# Side-chain replacements in an antibody Fv against 8-oxo-dGTP diphosphatase

The Fv covered a highly charged surface of an alphaproteobacterial 8-oxo-dGTP diphosphatase. The site took in a glutamate-rich helix, nearby loops of mixed charge, and strands bearing lysines and aromatic side chains. All structures and binding effects described here were computed, and none was measured.

Target sequence: MQITDPKNIKTVVCIALVNEDDHILLCQRPPKKHLSGLWEFPGGKVEKGETPENAVIREVKEELNIDISQKCIAPLTFTEFDYKNFYLLLLLYVCRKWEGEPQSMENNLLKWVKPNMLRKYKMPPADDALIYSIQDLF

Starting Fv: VH: QVQLVQSGAEVKKPGASVKVSCKAFGYTFTVKFIHWVRQAPGQGLEWVGWIDPDTGNTNYAQKFQGRVTMTRDTSISTAYMELSRLRSDDTAVYYCARRISRYDAFDIWGQGTMVTVSS VL: DIQMTQSPSSVSASVGDRVTIACRASESILEALNWYQQRPGKAPQLLIYAADILGSGVPSRFSGSGSGTDFTLTINSLQPEDFATYYCQQSFDDPYTFGGGTKLEIK

Predicted complex (target, then binder):
């Protein structure tokens, strides 16, 4: 069979928040039963009727209680995974300016991390693949 | 102290409409989506849709598309679900629930509003 | 739509027992699986989210596991307040579908 149905694309966004010291914000998942949670960049799914940029703005408001202007975010890179029943597309944005101070709104631990120390934090493979592009900003 | 408080029970005739309210307390209403879920007597849970209180954007399960309208009034921290052209199989308890953004789990539920549709 | 199949539909057990409830998704939902407890006449309450994370204030006798299509909820050492109906729910894609429920009754 030479013809296959195209997979559904699932789009997820995340963001590198860069503070005045050039540190990057990571969020830690709550620990699983016997394991510490993985660290990840803030983000989440793009909802129906939502642009990827508006999704990242919404996610940082929900997770961190900060307000980001669309003018202040920029696309940086993406990564992708080919699952059996869908294709995952993870879009990374960068932002250096926002209103408010990041707070853990969903019981996640937060940490500001120097770019050259990012690889010391255990992350999902998709987030880990983004580290080189983030470090290249500095 | 975080809670969702819903309007009281309603009895309606087939063909009418019902509007259920859901008022949020103890958190910033606009930062979390509100979902609506219903439960027919003796039955399981059925997702109806969500509203983003910040933008007013909505998403409805296809079964309810064209009959449900979700709105909100941010000045009083209240979400609404209106269901039109009611049928007897719309008889159910209607819940509003707040979601955890990254995990899409419902961490706070309203007490439920019984809607009875009978001739 | 992603169908959620829960088993068993009911179970009888005694205080102190260990009970396992299964939930199967019709396609992979990764770890996007939540569990709720509903006592008679009450709204559902979040128990487990993201397959294995305990909700706030939930006793440690509850645990969740699974990934992909097969998930379980385990209750160790049942207490009288645990006799309720349990629902799984996928949050991977809309519509966010629920399992049919498992009623846990006192033997």

Residues are numbered sequentially along each chain. H: and L: mark the antibody's heavy and light chains, and residues without a prefix belong to the target.

In the starting model, CDR-H3 reached the acidic residues Glu40, Glu47, Glu62, Glu63 and Glu106, while H:Phe33 and H:Trp50 lay against Glu47. The light chain covered Tyr83, Asn85 and Phe86 and also met Lys10, Pro30, Lys32 and Lys45. Each step was made on the best design so far, called the current lead, and compared with it.

Step 1. Binding was evaluated for H:Phe106→Leu, which was predicted to help. Neither side chain at this CDR-H3 position kept a stable contact with the target. Elsewhere, H:Lys32 gained a salt bridge to Glu62 and H:Asn57 a hydrogen bond to the Lys48 backbone, while H:Arg99 lost its bridge to Glu62 and H:Ile100 came off Glu106. The benefit was probably indirect, perhaps through the way the loop settled. The replacement was carried forward.

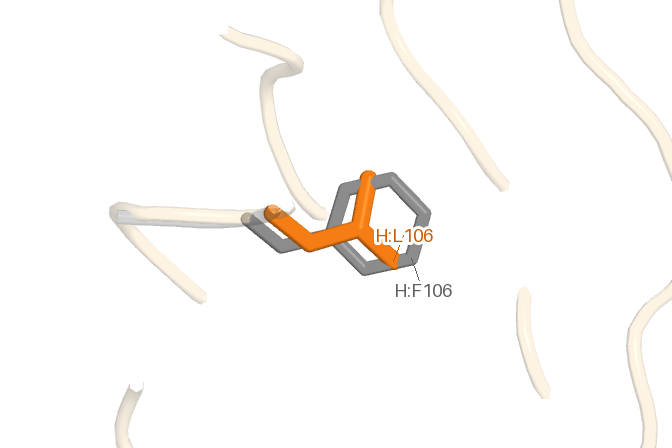
H:Phe106→Leu, with the old side chain in gray and the new in orange; target residues, blue in other close-ups, are too distant to be drawn. These views use one predicted model apiece and draw its polar contacts as dashes; some don't hold up in repeat predictions, and the text doesn't count them.

Step 2. Against the target, the H:Ser101→Thr + H:Arg102→Leu variant was predicted to perform far worse than the current lead. In CDR-H3, the arginine had formed salt bridges with Glu40 and Glu63 and a hydrogen bond to the Phe41 backbone. Leucine gave these up and rested against Pro30 and Glu106. Threonine still made hydrogen bonds, but lacked the serine's bond to Glu59. Removing a positive charge from an acidic pocket seemed the likelier cause, although the replacements were not separated. Both were dropped.

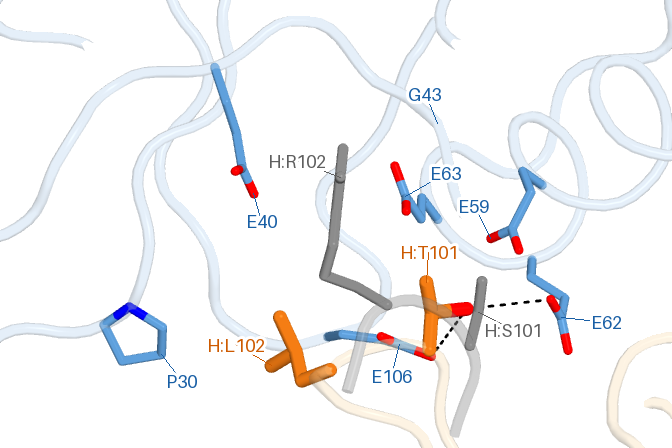
H:Ser101→Thr + H:Arg102→Leu among target residues including Glu40, Glu59, Glu62, Glu63 and Glu106.

Step 3. H:Asn57→His weakened predicted binding. The CDR-H2 asparagine had hydrogen-bonded to the backbone of Lys48 and sat against Gly49, whereas histidine only grazed Gly49. A small amide probably fitted this target loop better than a ring did. New packing of L:Glu27 on Asn85 did not make up the difference, and asparagine stayed.

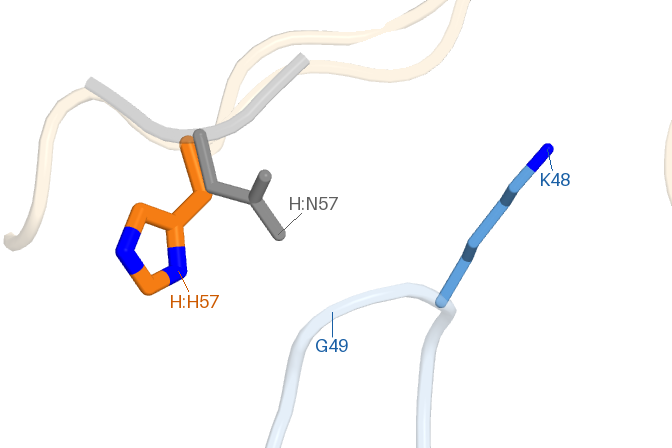
H:Asn57→His beside target Lys48 and Gly49.

Step 4. Given H:Trp50→Glu + H:Asp52→Ile, the variant was expected to fall far short of the current lead in binding the target. Both positions lay in CDR-H2. Tryptophan had packed against Glu47, and glutamate put a like charge beside that residue. The aspartate had only brushed Arg58, and isoleucine found no lasting partner. H:Asn57 and H:Asn59 also lost contacts with Lys48, although L:Asp94 gained a salt bridge to it. Trading aromatic packing for repulsion plausibly did much of the harm, but neither replacement was tested alone. The pair was set aside.

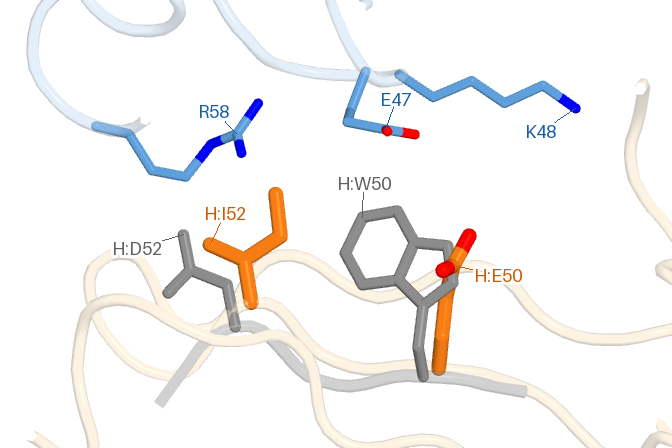
H:Trp50→Glu + H:Asp52→Ile with target Glu47, Lys48 and Arg58.

Step 5. After H:Lys32→Arg + H:Tyr103→His, the Fv was predicted to bind about as before. In CDR-H1, arginine kept the lysine's salt bridge to Glu106 but exchanged the bridge to Glu62 for a hydrogen bond to that residue's backbone. In CDR-H3, histidine leaned on Arg29, where tyrosine had lightly touched Arg29, Pro30 and Glu40. These shifts may have been minor or may have cancelled out. The current lead was unchanged.

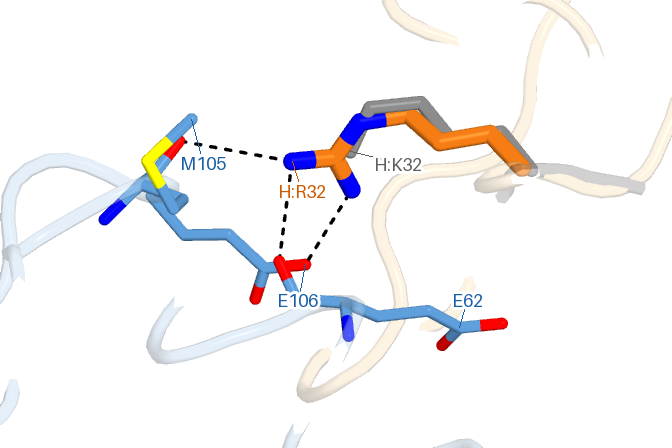
H:Lys32→Arg near target Glu62, Met105 and Glu106.

Step 6. The H:Ala105→Tyr replacement boosted computed affinity for the target. Neither residue at this CDR-H3 position engaged the target steadily. H:Ile100 regained its packing against Glu106, while the H:Ser101 backbone lost its hydrogen bond to the same residue. The contacts did not clearly explain the gain, though the larger side chain may have braced the loop. This variant became the current lead.

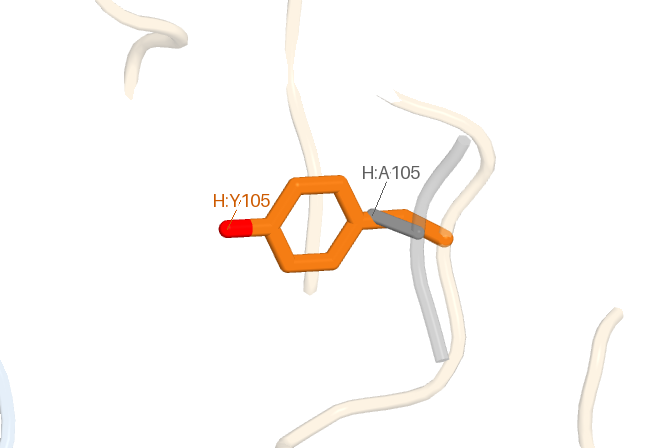
H:Ala105→Tyr, with no target residue near enough to be drawn.

Step 7. Binding was modelled for H:Ser101→Asn, which hurt it severely. The CDR-H3 serine had used its hydroxyl to hydrogen-bond with Glu59 and Glu62 on the target helix. Asparagine pressed against Glu62 and kept the bond made by its own backbone, but the side-chain bonds were gone. Polarity alone was apparently not enough, and the longer amide probably had the wrong reach. Serine was retained.

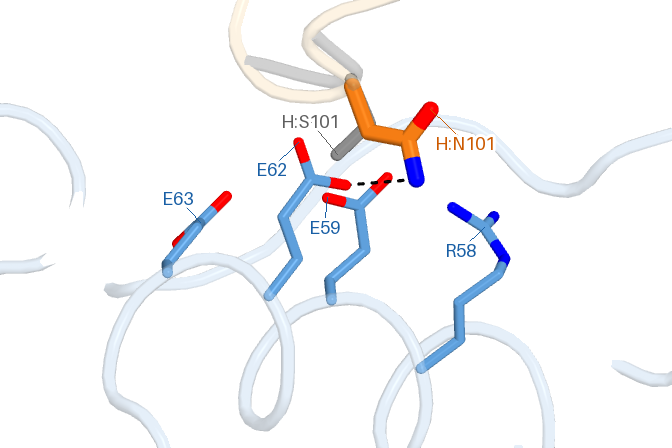
H:Ser101→Asn with target Arg58, Glu59, Glu62 and Glu63.

Step 8. Against the target, the L:Asp93→Glu variant performed on par with the current lead in the predictions. Either acid at this CDR-L3 position formed a salt bridge with Lys10, whose flexible side chain could presumably accommodate the extra methylene. The replacement was not adopted.

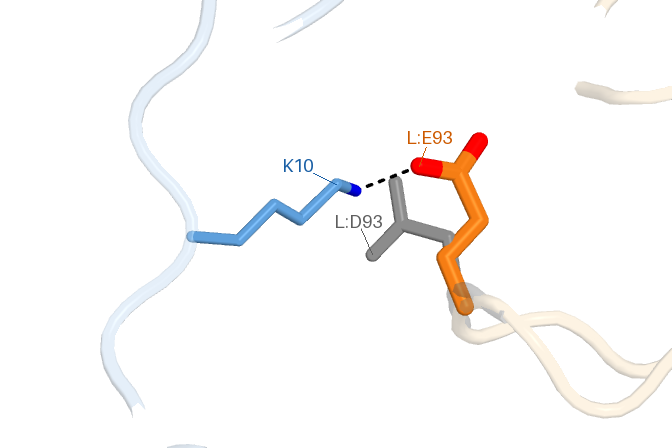
L:Asp93→Glu next to target Lys10.

Step 9. H:Arg102→Glu greatly weakened modelled binding. The charge reversal in CDR-H3 removed the salt bridge to Glu40 and placed a carboxylate close to Glu40, Glu63 and Glu106. Nearby contacts rearranged, with H:Arg99 taking over the Glu62 salt bridge from H:Lys32, but this did not rescue the variant. Together with step 2, the result suggested that this pocket favored a positive side chain. Arginine stayed.

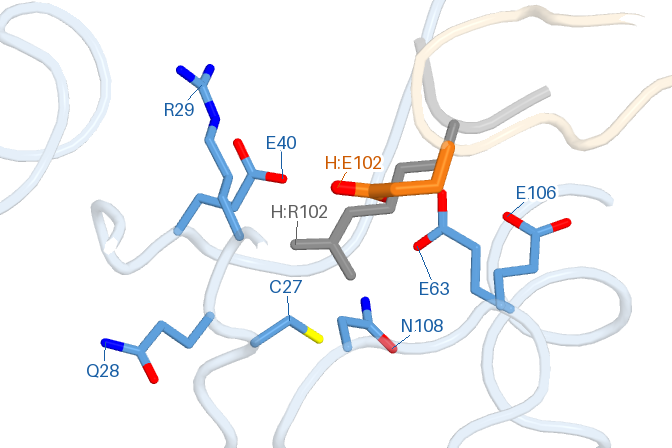
H:Arg102→Glu amid target residues including Arg29, Glu40, Glu63 and Glu106.

Step 10. Given H:Val31→Gly + L:Leu30→Ile, the variant was expected to bind less well than the current lead. In CDR-L1, isoleucine lay against Tyr83 and Phe86, as leucine had. In CDR-H1, glycine lost the valine's packing on Lys61 and only skimmed Glu62, and neighboring H:Lys32 swapped its Glu62 salt bridge for a hydrogen bond to that residue's backbone. Lost packing and a looser CDR-H1 offered a plausible explanation, though a cost from the isoleucine could not be excluded. Neither replacement was kept.

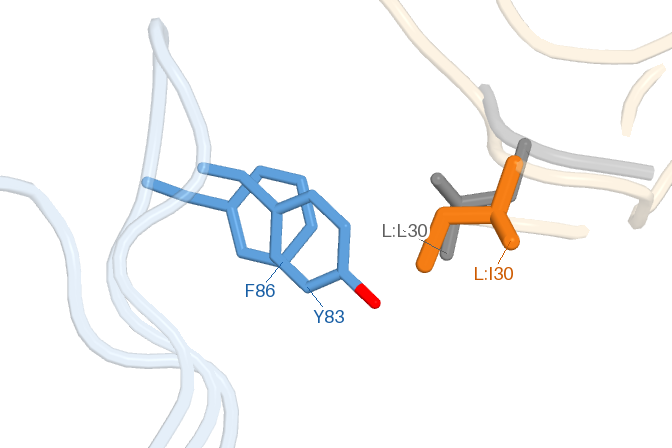
L:Leu30→Ile with target Tyr83 and Phe86.

Step 11. After H:Lys32→Tyr + H:Asp52→Asn, the Fv was predicted to bind more tightly. Tyrosine still packed against Glu62, without the lysine's salt bridge, and H:Val31 now reached Glu62 as well. In CDR-H2, asparagine made the same marginal contact with Arg58 as aspartate. A closer fit of CDR-H1 on the helix may have helped, as may the removal of a negative charge facing a largely acidic surface. Neither replacement could be credited alone, and both entered the current lead.

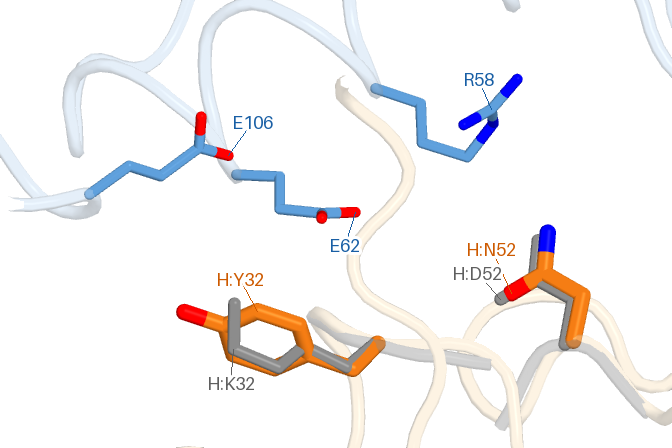
H:Lys32→Tyr + H:Asp52→Asn with target Arg58, Glu62 and Glu106.

Step 12. The H:Ile100→His + H:Ser101→Tyr replacements badly compromised predicted affinity. Histidine stayed against Glu106 and added a hydrogen bond to it. Tyrosine spread over Glu62, Glu63 and Glu106 but lost the serine's hydrogen bonds to Glu59 and Glu62. In addition, H:Tyr32 left Glu62 and H:Tyr103 lost a hydrogen bond to Glu40. As in step 7, a larger residue at H:101 appeared to unseat CDR-H3, although the histidine's share was unknown. The pair was discarded.

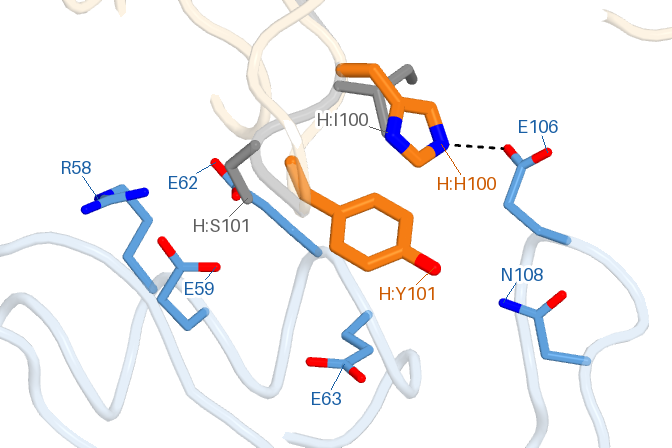
H:Ile100→His + H:Ser101→Tyr with target residues including Glu59, Glu62, Glu63 and Glu106.

Step 13. Binding was computed for H:Ile100→Val, which neither helped nor hurt it appreciably. Valine preserved the contact between CDR-H3 and Glu106, so the extra carbon of isoleucine seemed to add little. The current lead kept isoleucine.

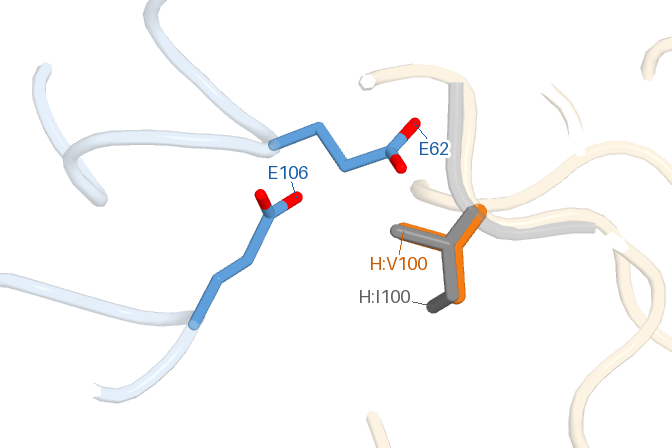
H:Ile100→Val beside target Glu62 and Glu106.

Step 14. Against the target, the L:Tyr49→Ile variant was predicted to perform about as well as the current lead. This framework tyrosine had only a glancing contact with Pro30, and isoleucine had no stable contact. H:Arg102 lost its packing on Glu63 and H:Tyr103 its hydrogen bond to Glu40, which suggested that those interactions were dispensable. The replacement was not carried forward.

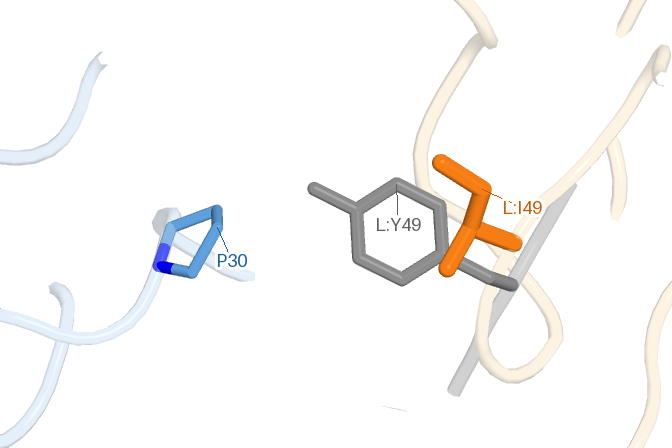
L:Tyr49→Ile near target Pro30.

The best design overall was the variant from step 11, which carried H:Lys32→Tyr + H:Asp52→Asn + H:Ala105→Tyr + H:Phe106→Leu. Its predicted binding ranked far above that of the starting Fv, and its interface was modelled with confidence.

Final Fv: VH: QVQLVQSGAEVKKPGASVKVSCKAFGYTFTVYFIHWVRQAPGQGLEWVGWINPDTGNTNYAQKFQGRVTMTRDTSISTAYMELSRLRSDDTAVYYCARRISRYDYLDIWGQGTMVTVSS VL: DIQMTQSPSSVSASVGDRVTIACRASESILEALNWYQQRPGKAPQLLIYAADILGSGVPSRFSGSGSGTDFTLTINSLQPEDFATYYCQQSFDDPYTFGGGTKLEIK

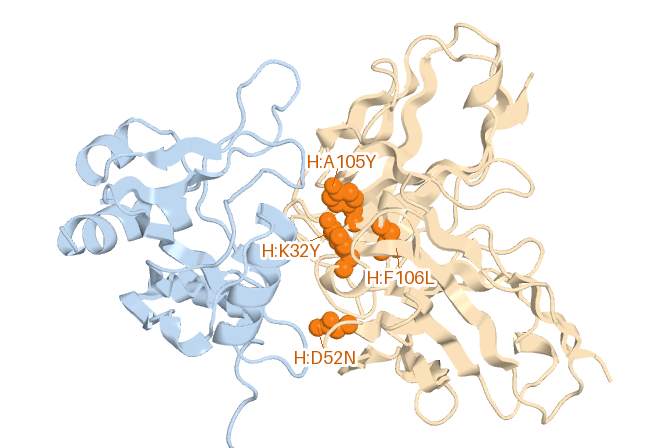
The final complex, with the target in pale blue, the Fv in pale orange and the side chains that differ from the start as orange spheres.

For a binder to this surface, the predictions most clearly favored a CDR-H3 matched to the glutamate cluster, with a small hydroxyl at H:101 for Glu59 and Glu62 and an arginine at H:102 for Glu40. They also favored an asparagine at H:57 for the Lys48 backbone. Paired replacements gave less certain support to an aromatic ring at H:50 against Glu47, valine at H:31 against Lys61, and tyrosine at H:32 together with asparagine at H:52. Tyrosine at H:105 and leucine at H:106 were preferred without any steady target contact, so residues that may shape the loop also deserved attention.

On the light chain, the best model kept hydrophobic packing from L:Leu30 and L:Phe92 around Phe86 and an acid at L:93 for Lys10, where aspartate and glutamate served about equally. Valine at H:100 and isoleucine at L:49 were also tolerated. The predictions argued against placing acids beside the target's glutamates at H:50 or H:102, removing the charge at H:102, and enlarging H:101 or H:57 at the expense of their hydrogen bonds.